# Designing a minibinder for a Dyadobacter copper chaperone

The starting design is a helical minibinder of 81 residues that lays its second helix across the strands and loops of its target, a copper chaperone from Dyadobacter.

Target sequence: MNDNLLNQAFILVFRTSINRKKDVRLLMPMLNACPEIINWHVDITDIDNVLRIESTHPDCLSVIEKIKQAGYMCEELNY

Starting binder: HLSKKERRREVIRRLQELIKKEEGLSDRARALAEKAIQKIFREGIDPRSEEGRRIRSKLEQYFKKNPREVERIFRELAKIQ

The predicted pose of the binder on its target:
Amino acid sequence: MNDNLLNQAFILVFRTSINRKKDVRLLMPMLNACPEIINWHVDITDIDNVLRIESTHPDCLSVIEKIKQAGYMCEELNY
Amino acid sequence: HLSKKERRREVIRRLQELIKKEEGLSDRARALAEKAIQKIFREGIDPRSEEGRRIRSKLEQYFKKNPREVERIFRELAKIQ
Repeated sequence: MNDNLLNQAFILVFRTSINRKKDVRLLMPMLNACPEIINWHVDITDIDNVLRIESTHPDCLSVIEKIKQAGYMCEELNY
Repeated sequence: HLSKKERRREVIRRLQELIKKEEGLSDRARALAEKAIQKIFREGIDPRSEEGRRIRSKLEQYFKKNPREVERIFRELAKIQ
């Protein structure tokens, strides 16, 4: 059994201020260029504009800093 | 037969697959559920502990149509501890 996805695909979840389709398009090149990000998705219809990231790295700080530097609020969202 | 660790991993994988296939979950609920499952797996949280019971309760709320499958999986996980 291969469990690499469970061990390597950390699920990071954030609330953000990314609330327009054009904001997503502006962030797309930066997020797609991050080698640690396997997949990402922003739900701009969610009241917290939830950003879900599948990452090879468990730490949220790098993502938070990148999103904040792009001019958006970003903080970890917990269940 | 499988080791305790391997059985635990398989039970957690079943839970993760169940959440991935549940079409009634919002994107928020699915993401948070996935995060919670990973915490149980990676931190070795005892499903019978206060934190384990809290996570189970949250997952059962997400699976409103069939919370019993989540309950059954958590019961199985507790037996492996």

At one end of that helix, binder Arg28 pairs with target Asp46 and Asp48. In the middle, binder Leu32 and Lys35 rest against target Val13 and Tyr79, and farther along, binder Gln38 and Arg42 meet target Phe10 and the nearby backbone. The first helix reaches target Leu6, while the third touches target Tyr79. All structures and binding changes here are computed predictions, not experimental observations.

1. What happens when the binder takes Leu32→Asn and Lys35→Arg in helix 2, plus Glu51→Asp in helix 3? The variant ranks far lower than the start. It cannot be placed reliably on the target, so its contacts are unknown. Replacing the leucine that covers target Val13 and Leu77 with a polar residue is a plausible cause, but the three mutations are not separated.

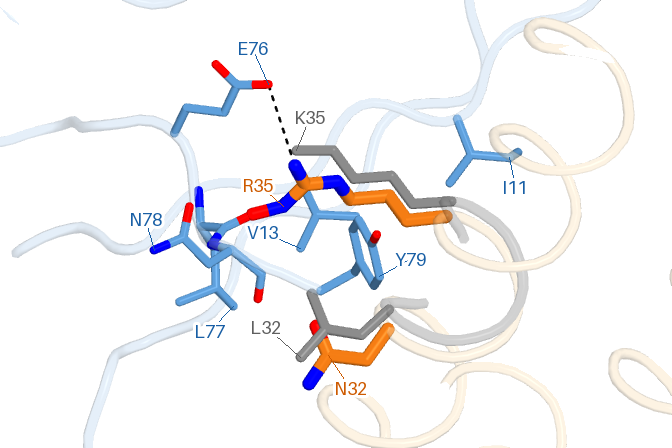
Lys35→Arg and Leu32→Asn near target Val13, Glu76 and Tyr79, with old side chains gray, new ones orange and target residues blue. Each close-up shows one of several predicted models, with close polar atoms joined by dashes; the text goes by what most predictions agree on, which may be fewer bonds.

2. How do Gln16→Glu, Glu34→Arg and Lys39→Arg fare together? They are predicted to diminish binding. Binder position 34 reverses charge and trades its salt bridge with target Arg52 for one with Glu54, while position 16 shifts from target Leu6 to Leu5. The new Arg39 hydrogen-bonds to target Tyr79, but binder Ala31 and Lys35 leave target Val13, which may outweigh that gain.

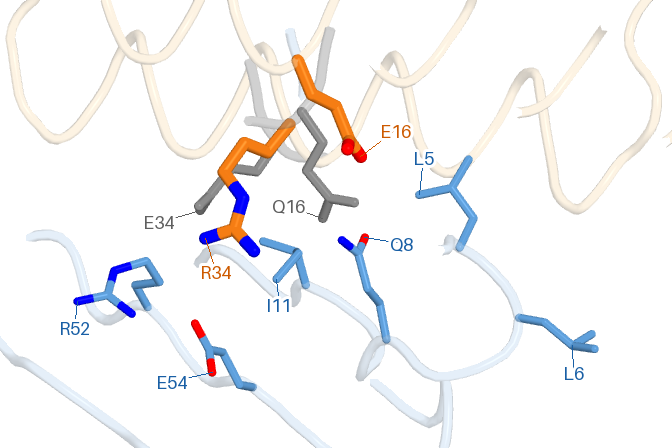
Glu34→Arg and Gln16→Glu with target Leu5, Leu6, Arg52 and Glu54.

3. What does Ile55→Phe do in helix 3? This variant is predicted to bind worse. Either side chain touches target Tyr79, but the salt bridge between binder Arg9 and target Asp3 disappears. The contacts offer no clear explanation at the mutated site.

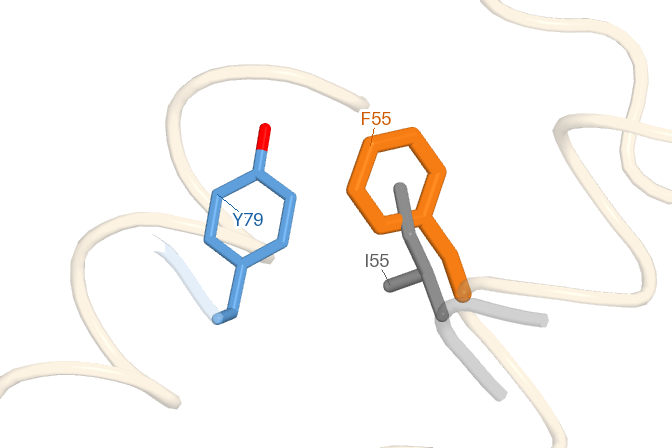
Ile55→Phe beside target Tyr79.

4. How does helix 2 take Gln38→Trp? The mutation is computed to be highly unfavorable. Glutamine hydrogen-bonds to the backbone of target Ala9 and Ile11, whereas tryptophan just leans on Ala9 and Phe10. Binder Arg9 and Arg28 also lose contacts, suggesting that the bulky ring disturbs the wider fit.

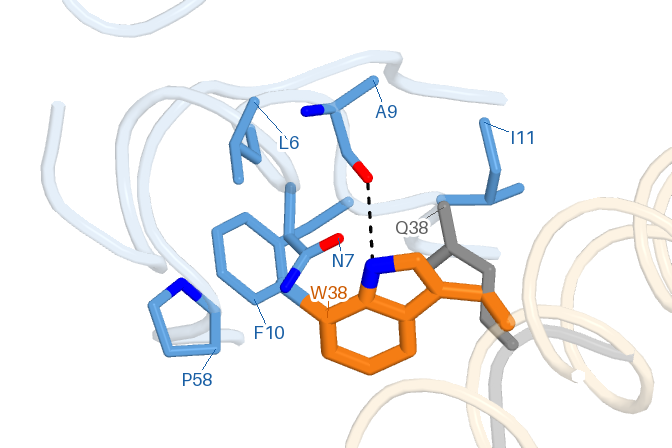
Gln38→Trp with target Ala9, Phe10 and Ile11.

5. Does Arg28→Lys matter? The ranking stays about level. Lysine preserves the salt bridges to target Asp46 and Asp48, so either positive side chain seems to suit this acidic loop. Binder Arg9 again lets go of target Asp3, which suggests that this loss need not be costly.

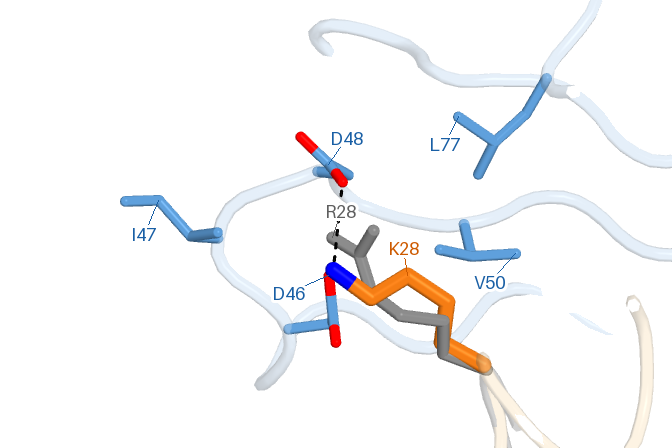
Arg28→Lys near target Asp46, Asp48 and Val50.

6. What comes of combining Gln38→Val, Phe41→Gln and Arg42→Ser? The variant is predicted to bind much worse. Binder position 38 gives up its hydrogen bonds to the target backbone, position 41 leaves target Leu6, and Ser42 finds no lasting partner. This end of helix 2 appears to lose much of its hold.

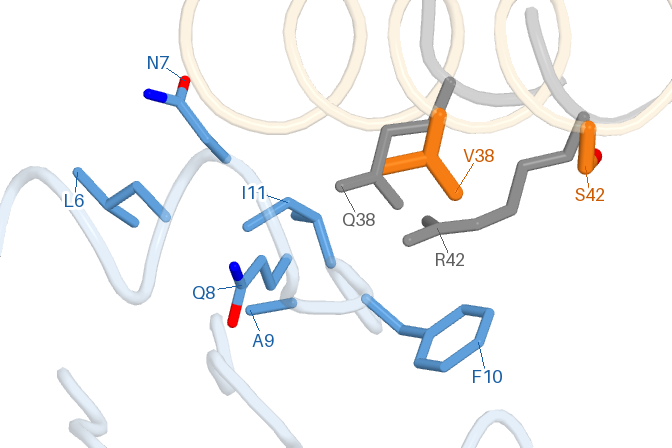
Gln38→Val and Arg42→Ser with target Leu6, Phe10 and Ile11.

7. And Gln38→Val by itself? Predicted binding is essentially unchanged. Valine's side chain cannot form hydrogen bonds, but it meets target Leu5, and binder Lys35 picks up target Ile11. The previous variant's drop therefore probably involves positions 41 and 42, alone or in combination with valine.

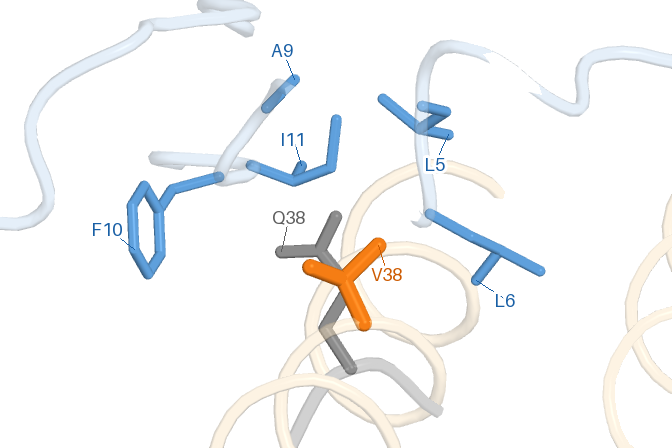
Gln38→Val among target Leu5, Ala9, Phe10 and Ile11.

8. What is the effect of Ile12→Val in helix 1? It is predicted to boost binding, and this variant replaces the start as the best design so far. Valine is one carbon smaller, yet both residues sit against target Leu6, so the contacts do not explain the gain.

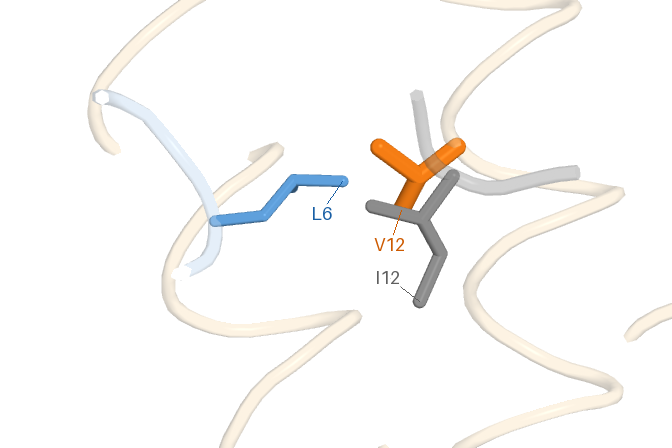
Ile12→Val beside target Leu6.

9. With Val12 in place, how do Lys5→Arg, Gln16→Leu and Asp27→Phe fare? The variant ranks higher, and all three carry forward into the best design so far. Binder Asp27 hydrogen-bonds to target His41 but sits near the like-charged Asp43. Phenylalanine removes that repulsion and spreads over target His41, Asp43, Val50 and Arg52. Binder Leu16 settles onto target Leu5 and Leu6, which glutamine only grazes in the Val12 design, although Val12 itself loses touch. Binder position 5 stays off the interface. Better nonpolar packing is a likely reason, but no single mutation can be credited.

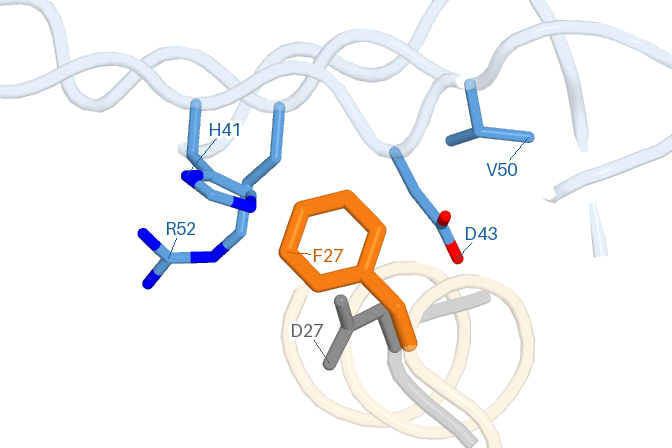
Asp27→Phe with target His41, Asp43, Val50 and Arg52.

10. What do Ala36→Met, Gln38→Ile and Arg42→His do to this new design? They leave its ranking about the same. Binder Met36 stays on target Tyr79, and Ile38 exchanges backbone hydrogen bonds for contact with target Leu5 and Leu6. Binder His42 does what arginine now does, bonding to the backbone of target Ala9 and lying against Phe10. The mutations are not kept.

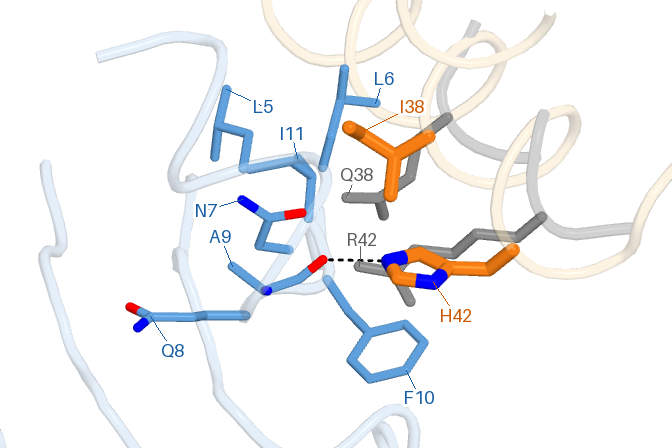
Arg42→His and Gln38→Ile near target Leu5, Leu6, Ala9 and Phe10.

11. How about Ala36→Glu? It is computed to be unfavorable. Glutamate only brushes target Tyr79, and binder Lys35 and Ile55 also lose their packing against that residue. A negative charge may fit poorly beside the aromatic ring at the target's chain end.

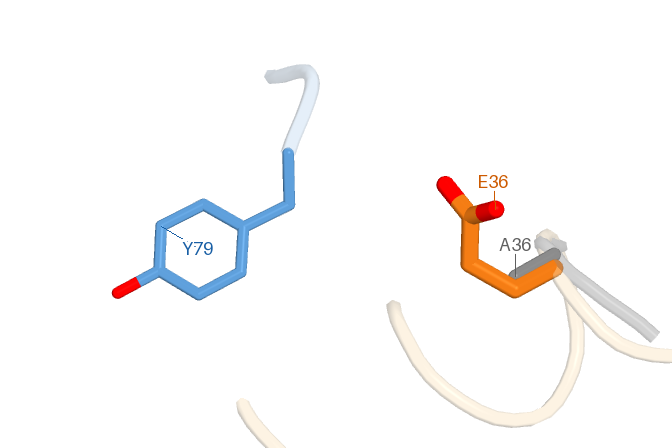
Ala36→Glu beside target Tyr79.

12. Does Ala31→Ser change anything? Predicted binding holds roughly steady. Serine touches target Val13 and Arg52 just as alanine does, so the site seems to accept a hydroxyl on a small side chain.

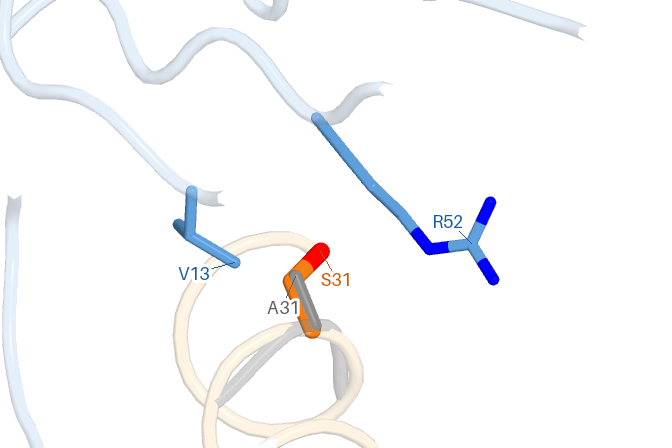
Ala31→Ser with target Val13 and Arg52.

13. What follows from Arg42→Gly? The variant is predicted to bind worse. The hydrogen bond to target Ala9 and the contact with Phe10 vanish, and binder Arg9, Leu16 and Gln38 lose contacts too. The side chain probably helps seat this region, and glycine may also loosen the helix.

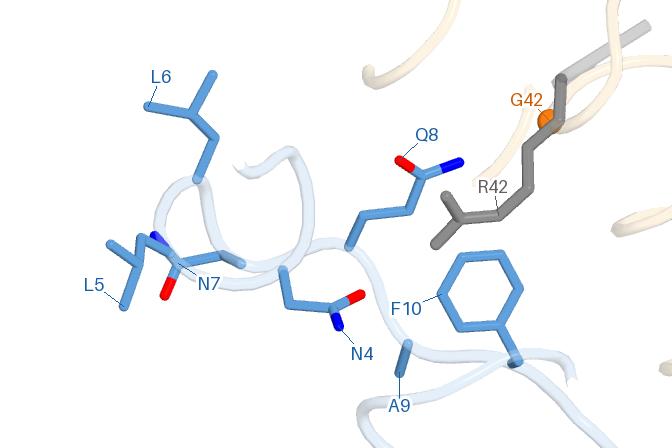
Arg42→Gly near target Leu5, Leu6, Ala9 and Phe10.

14. Where does Ala36→Gly land? It ranks lower than the best design so far. Without alanine's methyl group, the position hardly reaches target Tyr79. That small nonpolar contact may matter, as may alanine's stronger preference for helices.

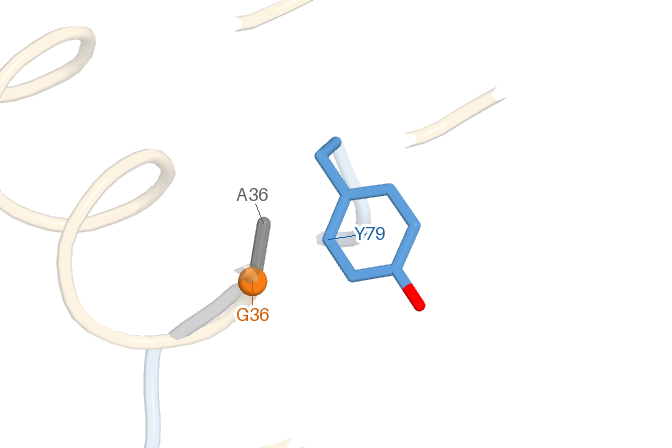
Ala36→Gly next to target Tyr79.

15. How does helix 1 respond to Arg13→Gln? The mutation is computed to be about neutral. Arginine forms a salt bridge with target Asp3, while glutamine only skims Asp3 and Leu6. A charge pair on this terminal loop apparently contributes little.

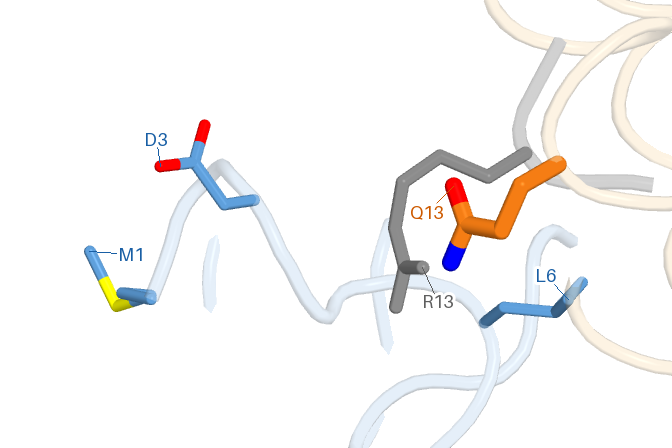
Arg13→Gln with target Met1, Asp3 and Leu6.

16. What about Ala29→Asp, Lys35→Leu and Ala36→Met together? The variant ranks on a par with the best design so far. Binder position 35 loses its salt bridge to target Glu76 and its hydrogen bonds to Leu77 and Asn78, but leucine covers target Ile11, Val13 and Tyr79, perhaps compensating. Binder Met36 maintains contact with target Tyr79, and position 29 has no stable partner either way.

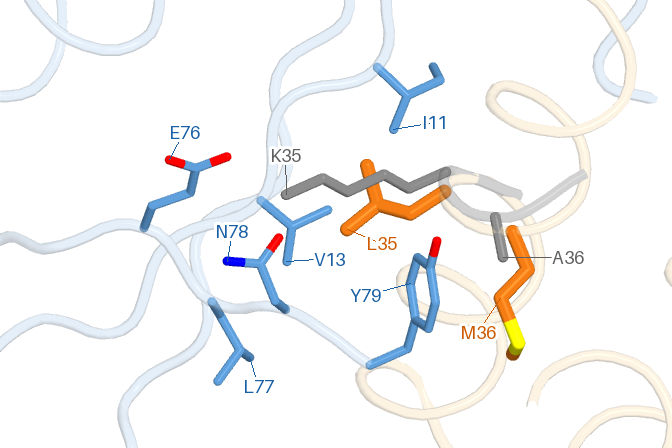
Lys35→Leu and Ala36→Met near target Ile11, Val13, Glu76 and Tyr79.

17. How does the set Lys35→Arg, Ala36→Trp and Arg42→Leu compare? It is predicted to diminish binding. Binder Arg35 retains the bridge to target Glu76 but leaves Val13 and Tyr79. Binder Trp36 touches target Tyr79 while Ile55 loses it, and Leu42 no longer holds target Ala9 or Phe10. Any of these losses could contribute.

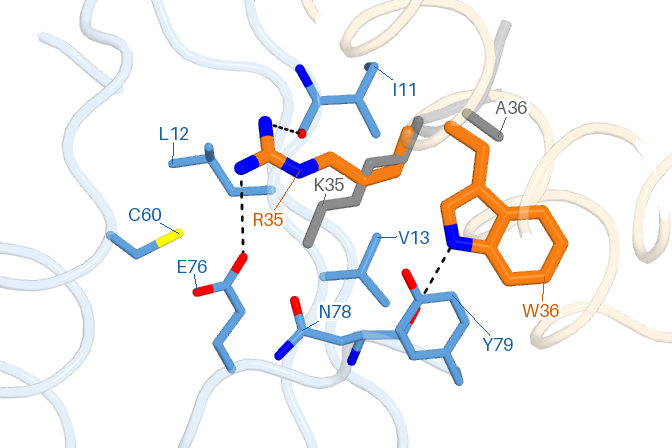
Lys35→Arg and Ala36→Trp with target Ile11, Glu76, Asn78 and Tyr79.

18. What does Lys35→Leu do alone? Predicted binding is much the same. Leucine gives up lysine's polar links and its contact with target Tyr79, resting on Ile11 and Val13, while binder Lys39 now lies against the tyrosine. Nonpolar contact seems able to stand in for the salt bridge.

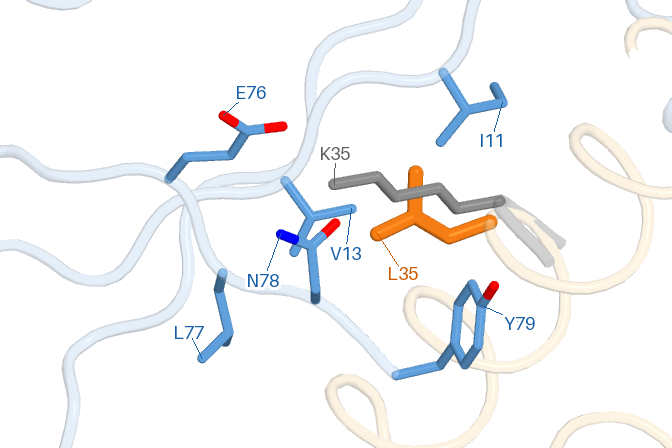
Lys35→Leu among target Ile11, Val13, Glu76 and Tyr79.

The best design overall is variant 9, which carries Lys5→Arg, Ile12→Val, Gln16→Leu and Asp27→Phe. It ranks far higher than the start, and its interface is predicted with confidence.

Final binder: HLSKRERRREVVRRLLELIKKEEGLSFRARALAEKAIQKIFREGIDPRSEEGRRIRSKLEQYFKKNPREVERIFRELAKIQ

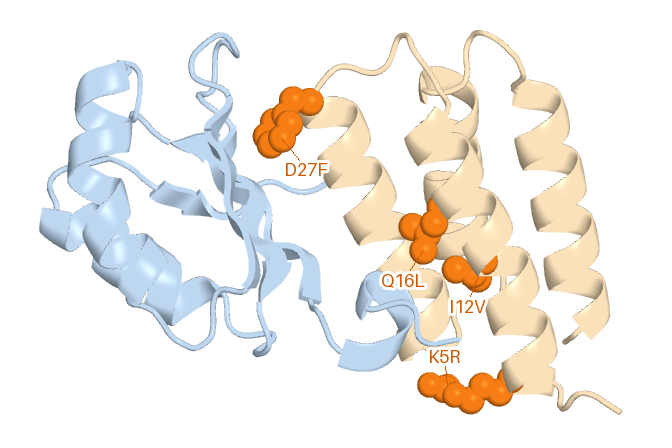
The final complex, with the target pale blue, the binder pale orange and the side chains that differ from the start as orange spheres.

For this target, the predictions favor an interface carried by helix 2, with nonpolar support from its neighbors. Valine is preferred to isoleucine at binder position 12. Leu16 against target Leu5 and Leu6, and Phe27 across the patch around target Asp43, are favored as part of a group. Position 28 suits a positive charge facing target Asp46 and Asp48, and position 31 accepts alanine or serine. Around target Tyr79, the favored binder residues are Leu32, Ala36 and Ile55, with Met36 tolerated in combinations. Binder Phe41 covers target Leu6, and position 42 appears to need a side chain that reaches target Ala9 and Phe10, as arginine and histidine do.

Some polar contacts look replaceable, since the binder tolerates Gln13, Leu35 or Val38. The predictions argue against glycine at 36 or 42, glutamate at 36, tryptophan at 38 and phenylalanine at 55. Polar replacements at 32 or 41 and arginine at 34 or 35 also deserve caution, though the evidence against them comes only from combined mutations.